The target was the small ribosomal subunit protein bS6 from Bacillota: MAQYELMYILKPDLGDEALQEDIEKFSQMIQTAGGAVEKTDKWGRRKLAYEIQGYTEGFYVVVNFTGSGDIANEITRILRINDDVIRSIVVRLDD

The starting design was an 89-residue minibinder: MKRKRKGDIDVFLFDDEDFNEDHYFVYIKAPKKIKKGKTPDMIVSEDGLYLPIEAPKEEFLEKVKKVLSELDDPELAKEIEELIEEFFQ

Structure prediction before any mutation:
């Protein structure tokens, strides 16, 4: 088991309810796969350093979780194909 | 993705193999003692400075220097910049 940090950026024009639904869904996906979500930090809407997909801002979320590399790979795959997600990265903190 | 560390500074670099675009993305984590900067893309939390910077490869180092010049800690800004530049040596 390793410590990971997921950072993802949601489209800023999503309503607050849609944002919360996405955040809960991705947290649940990590937990269902056997990971443990230790912290979810909503950084909120921030300007992007460079325009991405026509957006000049996005809603930033950071999730710290413990789990296997398979979980990290799976959440990365899911977030990259989700239409609400502009960008996502996962980093391993304890290597 | 590539990683470089120096002291309490931790930098992760992502490129087109990670995003399938001609961009670099750097994720910077630095010590908690940094005051919150005034740039819209600077993020400070209880655990430290978190600073994501993405730009096209041609513009990336110039963008990084511009963002870092806005930190209220010029010694830390220089250390982060030098660490990022090491990816390209």
């Amino acid at each position: 088991m390793a410590q990971y940090e997921l950072m993802y950026i949601l489209k800023p024009d999503l309503g607050d309810e849609a944002l919360q639904e996405d955040i809960e869904k991705f947290s649940q996906m990590i937990q269902t796969a056997g990971g443990a979500v230790e912290k979810t930090d909503k950084w909120g809407r921030r300007k992007l350093a460079y325009e991405i997909q026509g957006y000049t801002e996005g809603f930033y979320v950071v999730v710290n979780f413990t789990g296997s590399g398979d979980i990290a790979n799976e959440i990365t795959r899911i977030l990259r194909i989700n239409d609400d997600v502009i960008r996502s990265i996962v980093v391993r903190l304890d290597d | 993705m590539k990683r470089k560390r120096k002291g309490d500074i931790d930098v992760f670099l992502f490129d087109d193999e990670d995003f399938n675009e001609d961009h670099y993305f750097v994720y910077i984590k630095a010590p908690k003692k940094i005051k919150k900067g005034k740039t819209p893309d600077m993020i400070v939390s209880e655990d430290g400075l978190y600073l994501p910077i993405e730009a096209p490869k041609e513009e990336f180092l110039e963008k990084v220097k511009k963002v870092l010049s806005e930190l209220d800690d010029p010694e830390l800004a220089k250390e982060i910049e030098e660490l990022i530049e090491e990816f390209f040596q």

The site lay mostly on the target's strands, where Met7, Trp43, Tyr60, Ile89 and Val91 offered a largely nonpolar surface alongside the charged Glu5 and Arg87. It extended through Lys47 into a loop bearing Ala49 and Tyr50. The binder met it mainly with its own strands and loops. All structures, and the effect of every mutation, were computed rather than measured. Each mutant was built on the baseline, the best design up to that point, and compared with it.

## Mutant 1

The predicted affinity of the Tyr27His/Asp41Tyr variant came out behind that of the starting design. Histidine at binder position 27, on the third strand, kept the hydrogen bond to target Glu5 and the contact with Ile89, but no longer packed against Glu5. The new loop tyrosine lay along target Lys47, Leu48 and Ala49. The smaller ring at 27 may have cost more than the loop gained, though the two were not separated.

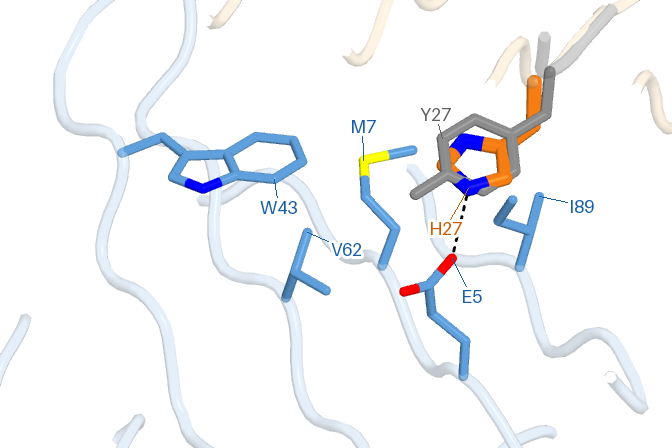
Tyr27His is shown with the old side chain in gray, the new one in orange, and target residues including Glu5 and Ile89 in blue. Here and below, any dashes link polar atoms that lie close in one sampled model; the description keeps to bonds found in a majority of the models.

## Mutant 2

For Arg3Glu/Tyr50Phe, predicted binding was lower. Arg3, on the binder's first strand, had hydrogen-bonded to the backbone of target Arg92 and Leu93. Glutamate, which cannot donate such bonds, only grazed Arg92. Phenylalanine at binder position 50 still rested on target Trp43, so the more visible loss was at position 3.

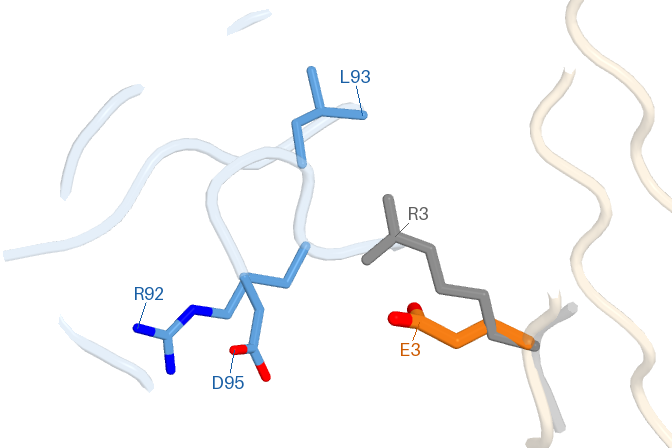
Arg3Glu is shown beside target Arg92, Leu93 and Asp95.

## Mutant 3

The computed verdict on Phe12Glu/Pro40Gly was strongly detrimental. Glutamate on the binder's second strand still touched target Val91, but set a charge against a nonpolar side chain where a ring had been. Glycine gave up most of the proline's packing on target Lys47 and probably loosened the binder loop. Either mutation could have done the damage.

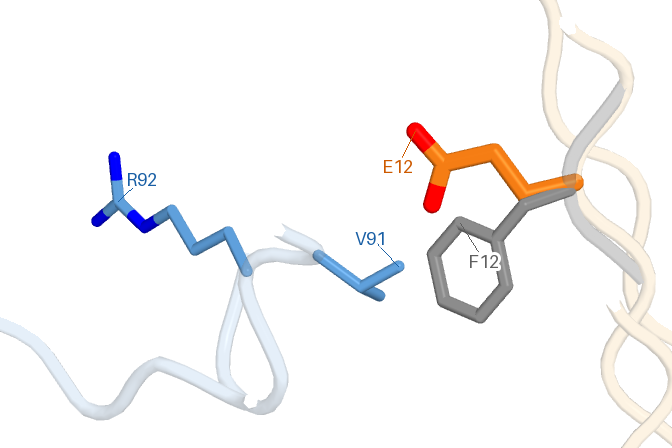
Phe12Glu is shown with target Val91 and Arg92.

## Mutant 4

Given Phe19Ile/Pro56Lys, the binder was expected to bind worse. Its loop residue Phe19 had spanned target Arg87 and Ile89, whereas isoleucine reached only Arg87. On the fifth strand, lysine lost the proline's contact with target Tyr50, and neighboring binder residues came away from target Tyr60 and Ile52, suggesting a wider disturbance of that strand.

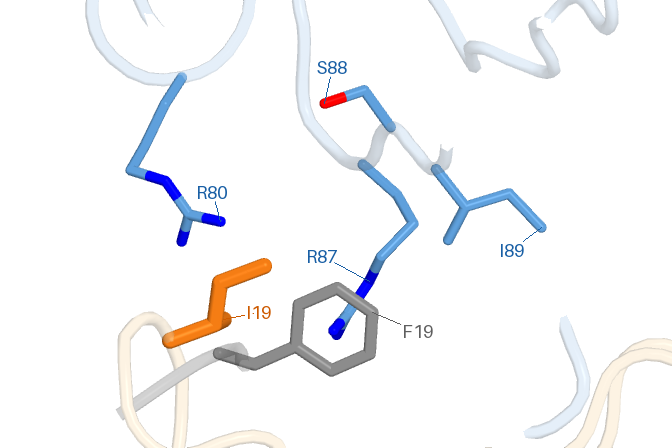
Phe19Ile is shown near target Arg80, Arg87 and Ile89.

## Mutant 5

The prediction was that Tyr27Glu/Glu81Leu greatly weakened binding. The binder could not be placed reliably, so there were no new contacts to read. Its Glu81, on the second helix, had made no lasting contact with the target. The likelier cause was at position 27, where an acid replaced the ring on target Ile89 and could have repelled target Glu5.

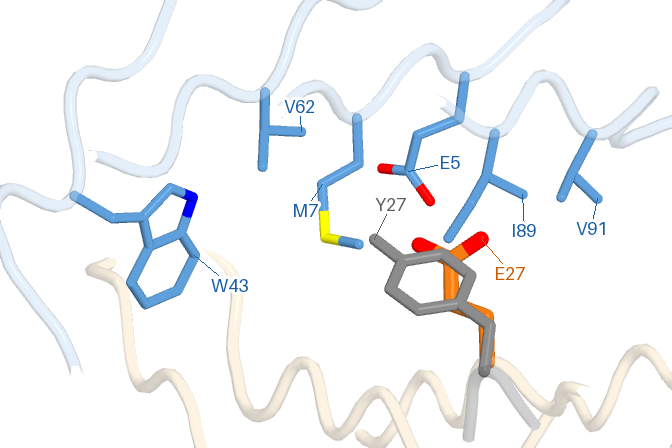
Tyr27Glu is shown with target Glu5, Met7, Trp43 and Ile89.

## Mutant 6

The modelled effect of Phe12Ile/Lys29His on binding was detrimental. Isoleucine preserved the contact with target Val91. Lys29, on the binder's third strand, had formed a salt bridge with target Glu5, while the shorter, mostly neutral histidine found no stable partner. Losing that charge pair was a plausible cause.

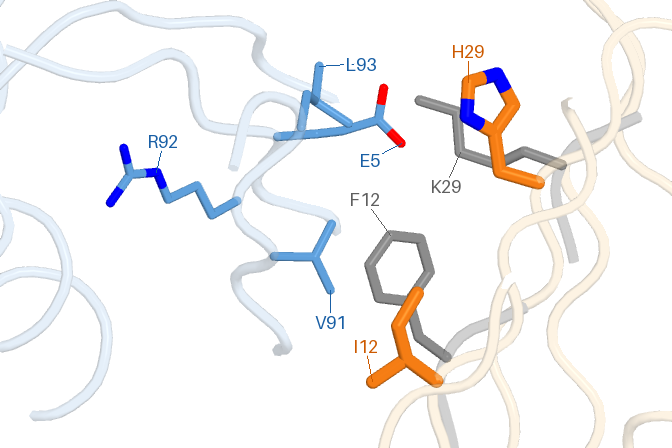
Phe12Ile/Lys29His is shown with target Glu5, Val91 and Leu93.

## Mutant 7

Set against the baseline, the computed affinity of Phe12Tyr/Lys29Glu came out far behind. No trustworthy arrangement of the complex emerged. Tyrosine added only a hydroxyl to the ring that had covered target Val91, but glutamate reversed the charge facing target Glu5, which made repulsion the more natural explanation.

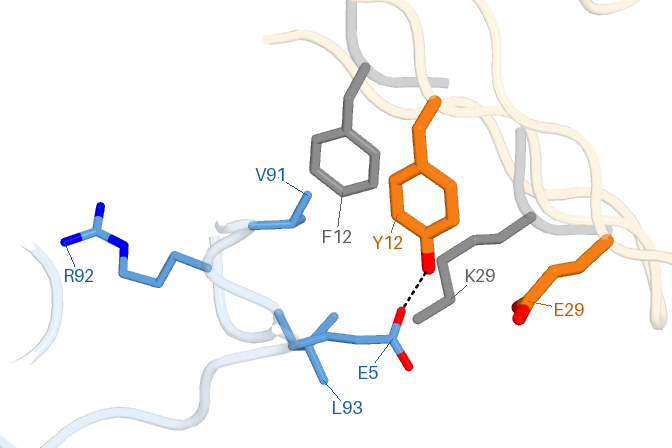
Phe12Tyr/Lys29Glu is shown with target Glu5, Val91 and Leu93.

## Mutant 8

For Phe19Trp/Asp41Asn, predicted binding held about steady, and the baseline was retained. Tryptophan covered target Arg87 and Ile89 as phenylalanine had, and asparagine settled against target Ala49. A salt bridge to target Arg80 appeared while one to Arg87 disappeared. The larger ring reached no new partner.

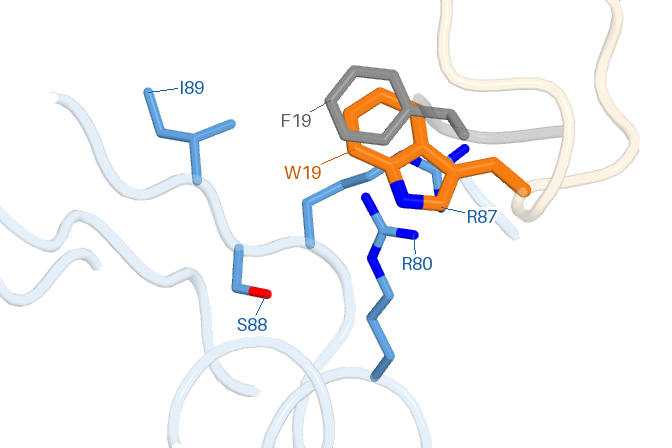
Phe19Trp is shown near target Arg80, Arg87 and Ile89.

## Mutant 9

Asp10Thr/Phe12Tyr was judged inconsequential for predicted binding and was not kept. Binder position 10 stayed clear of the target, and tyrosine took over the contact with target Val91. That tolerance pointed to Lys29Glu as the trouble in mutant 7. Binder Arg3 also lost its hydrogen bonds to the target backbone without evident cost, so those bonds alone may not have explained mutant 2.

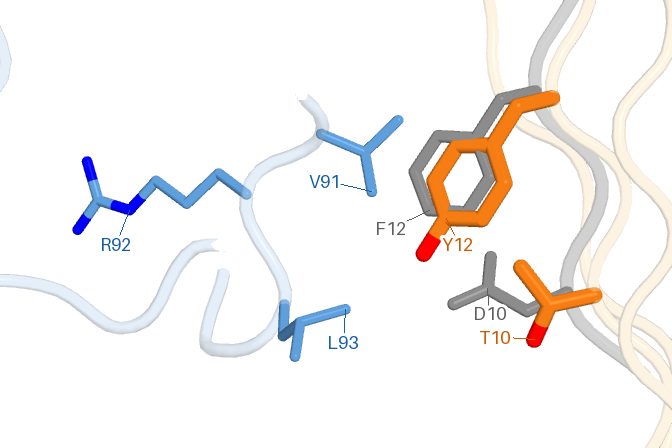
Asp10Thr/Phe12Tyr is shown beside target Val91, Arg92 and Leu93.

## Mutant 10

With Phe19Leu/Lys29Arg, the binder was predicted to bind better, and both mutations entered the baseline. Arginine kept the salt bridge to target Glu5 and added packing against Glu5 and Leu93, as its longer reach and flat guanidinium group would allow. Leucine held target Arg87 but let go of Ile89. The contacts suggested arginine as the source of the gain, although it was not tested alone.

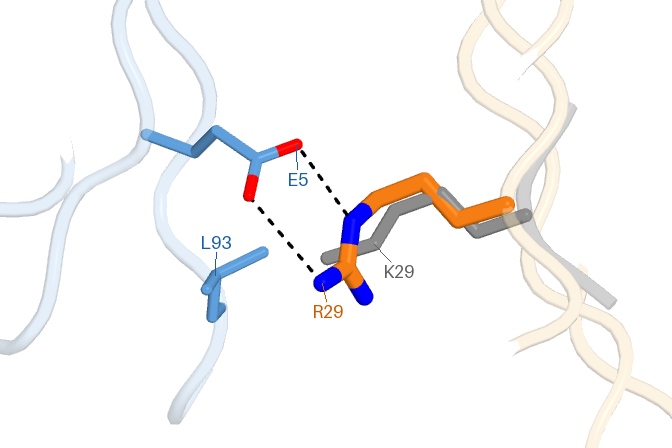
Lys29Arg is shown with target Glu5 and Leu93.

## Mutant 11

Phe25Tyr/Arg29Gln was expected to weaken binding severely, and the modelled complex was too uncertain to interpret. Glutamine removed the charge that had paired with target Glu5. Binder Phe25, on the third strand, had nestled against target Met7, Arg87 and Ile89, where an added hydroxyl may have been hard to accommodate.

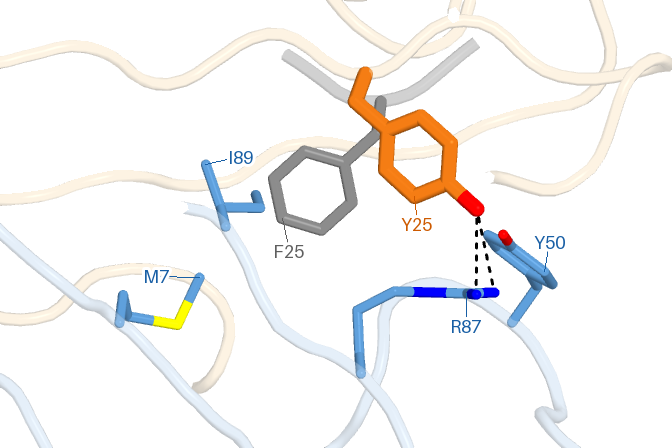
Phe25Tyr is shown among target Met7, Tyr50, Arg87 and Ile89.

## Mutant 12

The effect of Pro52Val on predicted binding was strongly favorable, and it was carried forward. Local contacts did not explain this: proline had rested on target Tyr60, while valine merely brushed Ala49. Elsewhere, binder Tyr27 gained target Met7, Pro40 packed against target Lys47, and the Met42 backbone bonded to target Arg46. Valine suits a strand and restores the backbone NH that proline lacks, so a better-formed fifth strand may have improved the overall fit.

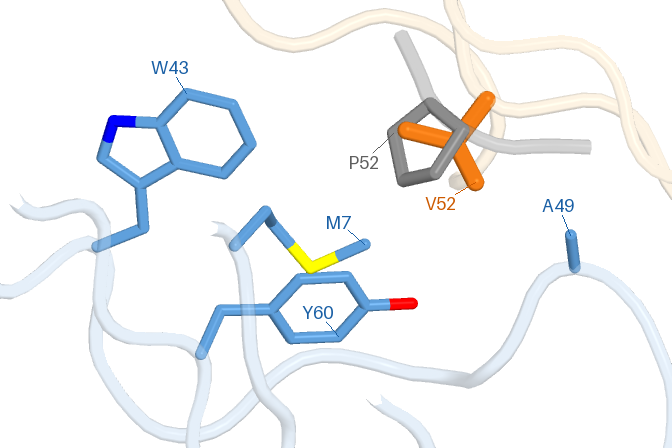
Pro52Val is shown with target Met7, Trp43, Ala49 and Tyr60.

## Mutant 13

The modelled affinity of Glu21Asp/Pro40Phe fell far behind the new baseline. Both loop positions kept their partners, with aspartate bridging to target Arg87 and phenylalanine lying on target Lys47. However, binder Phe25, Tyr27 and Met42 lost contacts with target Arg87, Met7 and Arg46, respectively. A shorter acid or a bulkier loop may have shifted the binder's seating.

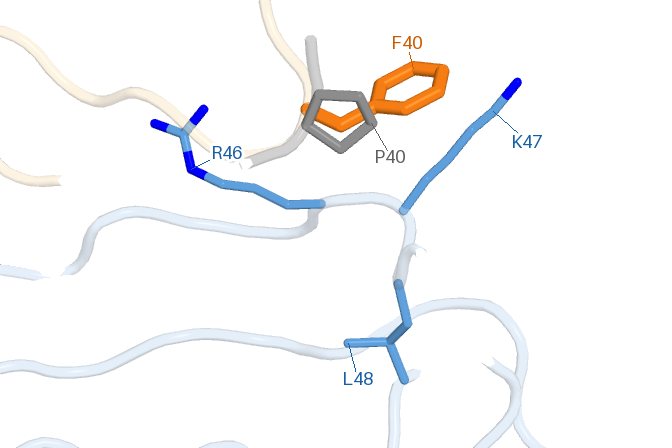
Pro40Phe is shown beside target Arg46, Lys47 and Leu48.

## Mutant 14

For Asp41Gln/Ser45Thr, computed binding was higher, and the pair joined the baseline. The binder's aspartate had scarcely reached target Ala49. The longer glutamine packed there and hydrogen-bonded to the backbone of target Lys47. On the fourth strand, threonine, with its extra methyl group, turned a glancing contact with target Trp43 into packing. Either or both could have contributed, and binder Val52 now also met target Tyr60.

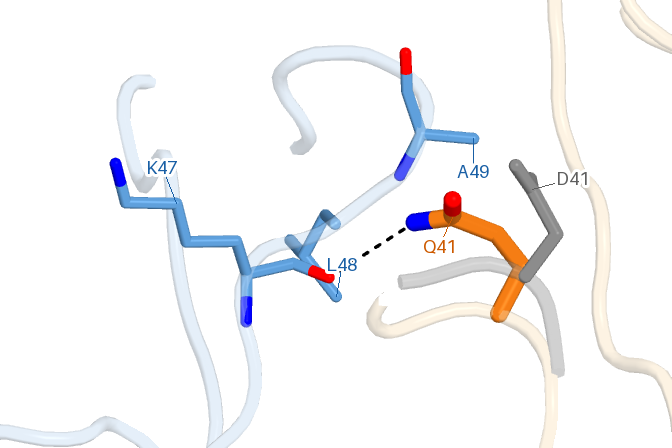
Asp41Gln is shown beside target Lys47, Leu48 and Ala49.

## Mutant 15

The predicted verdict on Pro40Phe/Val52Asp was heavily detrimental. Aspartate touched target Ala49 and hydrogen-bonded to Tyr60, but it is a poor strand former and brought a charge into largely nonpolar surroundings. Phenylalanine again lay on target Lys47. Because it had also featured in the large drop of mutant 13, aspartate could not take all the blame.

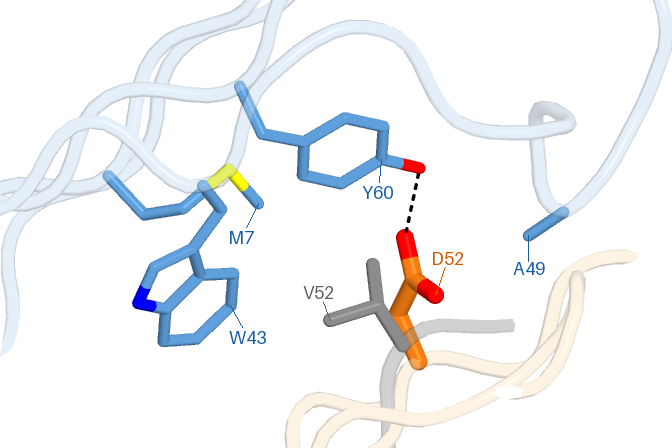
Val52Asp is shown with target Met7, Trp43, Ala49 and Tyr60.

## Mutant 16

Given Arg3Gln/Pro40Tyr, the binder was expected to hold the target less well. Glutamine lost the arginine's hydrogen bonds to the backbone of target Arg92, Leu93 and Asp95. Tyrosine reached target Leu48 as well as Lys47, but binder Gln41 lost its bond to the Lys47 backbone. The ring may have gained its contact at the expense of the loop's shape.

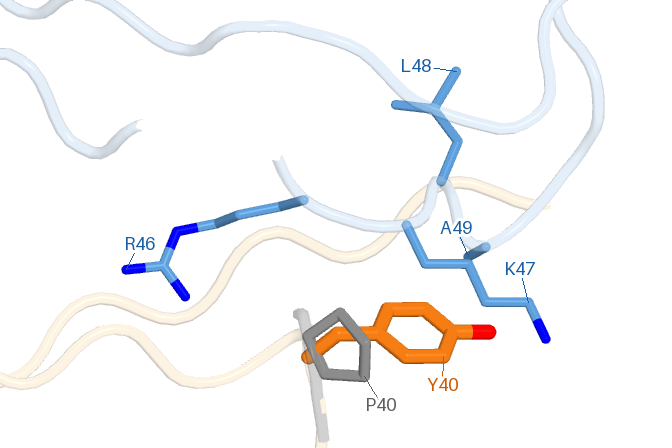
Pro40Tyr is shown along target Arg46, Lys47, Leu48 and Ala49.

## Mutant 17

The prediction for Tyr50Lys/Lys63Ile was weaker binding. Lysine at binder position 50 stayed on target Trp43 and added a salt bridge to Glu5. Isoleucine, on the first helix, traded the hydrogen bond to the target's Ala49 backbone for contact with target Tyr50. The new salt bridge apparently did not make up for losing the aromatic ring, that hydrogen bond, or both.

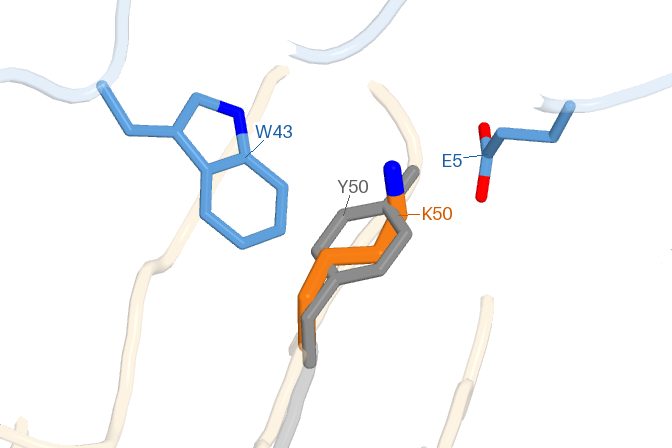
The binder's Tyr50Lys is shown with target Glu5 and Trp43.

## Mutant 18

The computed effect of Leu19Val/Arg29Ser on binding was sharply detrimental. Valine still leaned on target Arg87, but the short, neutral serine lost both the salt bridge to target Glu5 and the packing on Leu93. This agreed with every earlier mutant that had removed the positive charge at binder position 29.

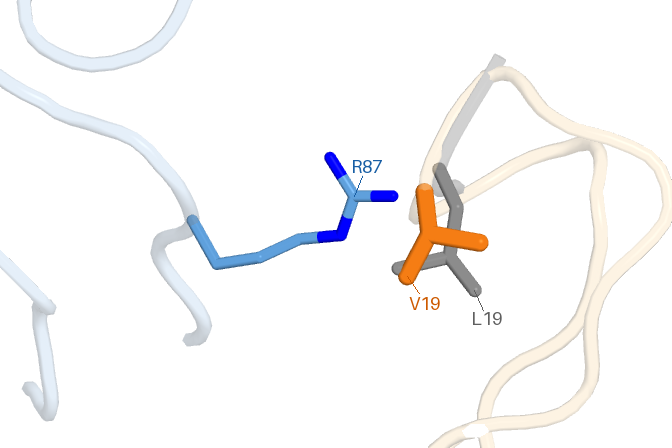
Leu19Val is shown beside target Arg87.

## Mutant 19

The predicted affinity of Glu17Leu/Tyr27Gly came out far behind the baseline. Binder Tyr27 had hydrogen-bonded to target Glu5 and packed against Met7, Trp43, Ile89 and Val91. Glycine kept none of this, probably leaving a hollow in the interface and a less stable strand. The loop leucine found a new contact with target Arg87, which evidently did not compensate.

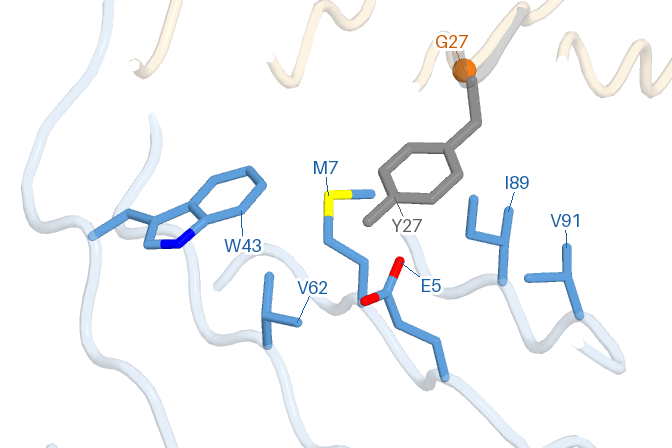
Tyr27Gly is shown among target Glu5, Met7, Trp43, Ile89 and Val91.

## The resulting design

The best design was mutant 14, which carried Phe19Leu/Lys29Arg/Asp41Gln/Ser45Thr/Pro52Val. It was predicted to bind far better than the start, and its interface was modelled with confidence.

Its sequence was: MKRKRKGDIDVFLFDDEDLNEDHYFVYIRAPKKIKKGKTPQMIVTEDGLYLVIEAPKEEFLEKVKKVLSELDDPELAKEIEELIEEFFQ

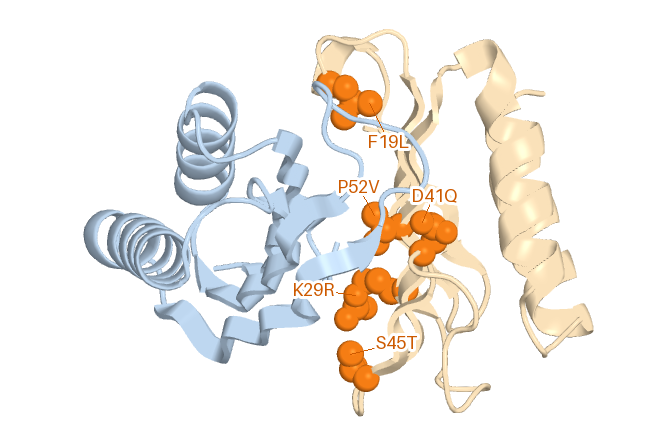
The whole final complex is shown with the target in pale blue, the binder in pale orange, and the side chains that differ from the start as orange spheres.

The predictions favored an aromatic core over the target's strands, with binder Phe12, Phe14, Phe25 and Tyr27 covering target Met7, Ile89 and Val91, and binder Tyr50 on target Trp43. Target Glu5 was best served by the hydroxyl of binder Tyr27 together with a long, positive side chain at 29, arginine in the best design. Valine at 52 gave the only gain traceable to a single mutation, suggesting a preference there for a nonpolar strand former.

Around that core, the predictions favored binder Pro40 and Gln41 against target Lys47 and Ala49, and threonine at 45 against target Trp43. Binder Arg3 and Lys63, both hydrogen-bond donors to the target backbone, appeared worth keeping. Position 19 accepted leucine or tryptophan, and position 12 accepted tyrosine.

They disfavored acids at binder positions 3, 12, 27, 29 and 52, a smaller residue at 27, a neutral one at 29, and glycine or an aromatic ring at 40. All of these warnings came from paired mutations, and they were firmest at 27, 29 and 40, where several different mutants agreed.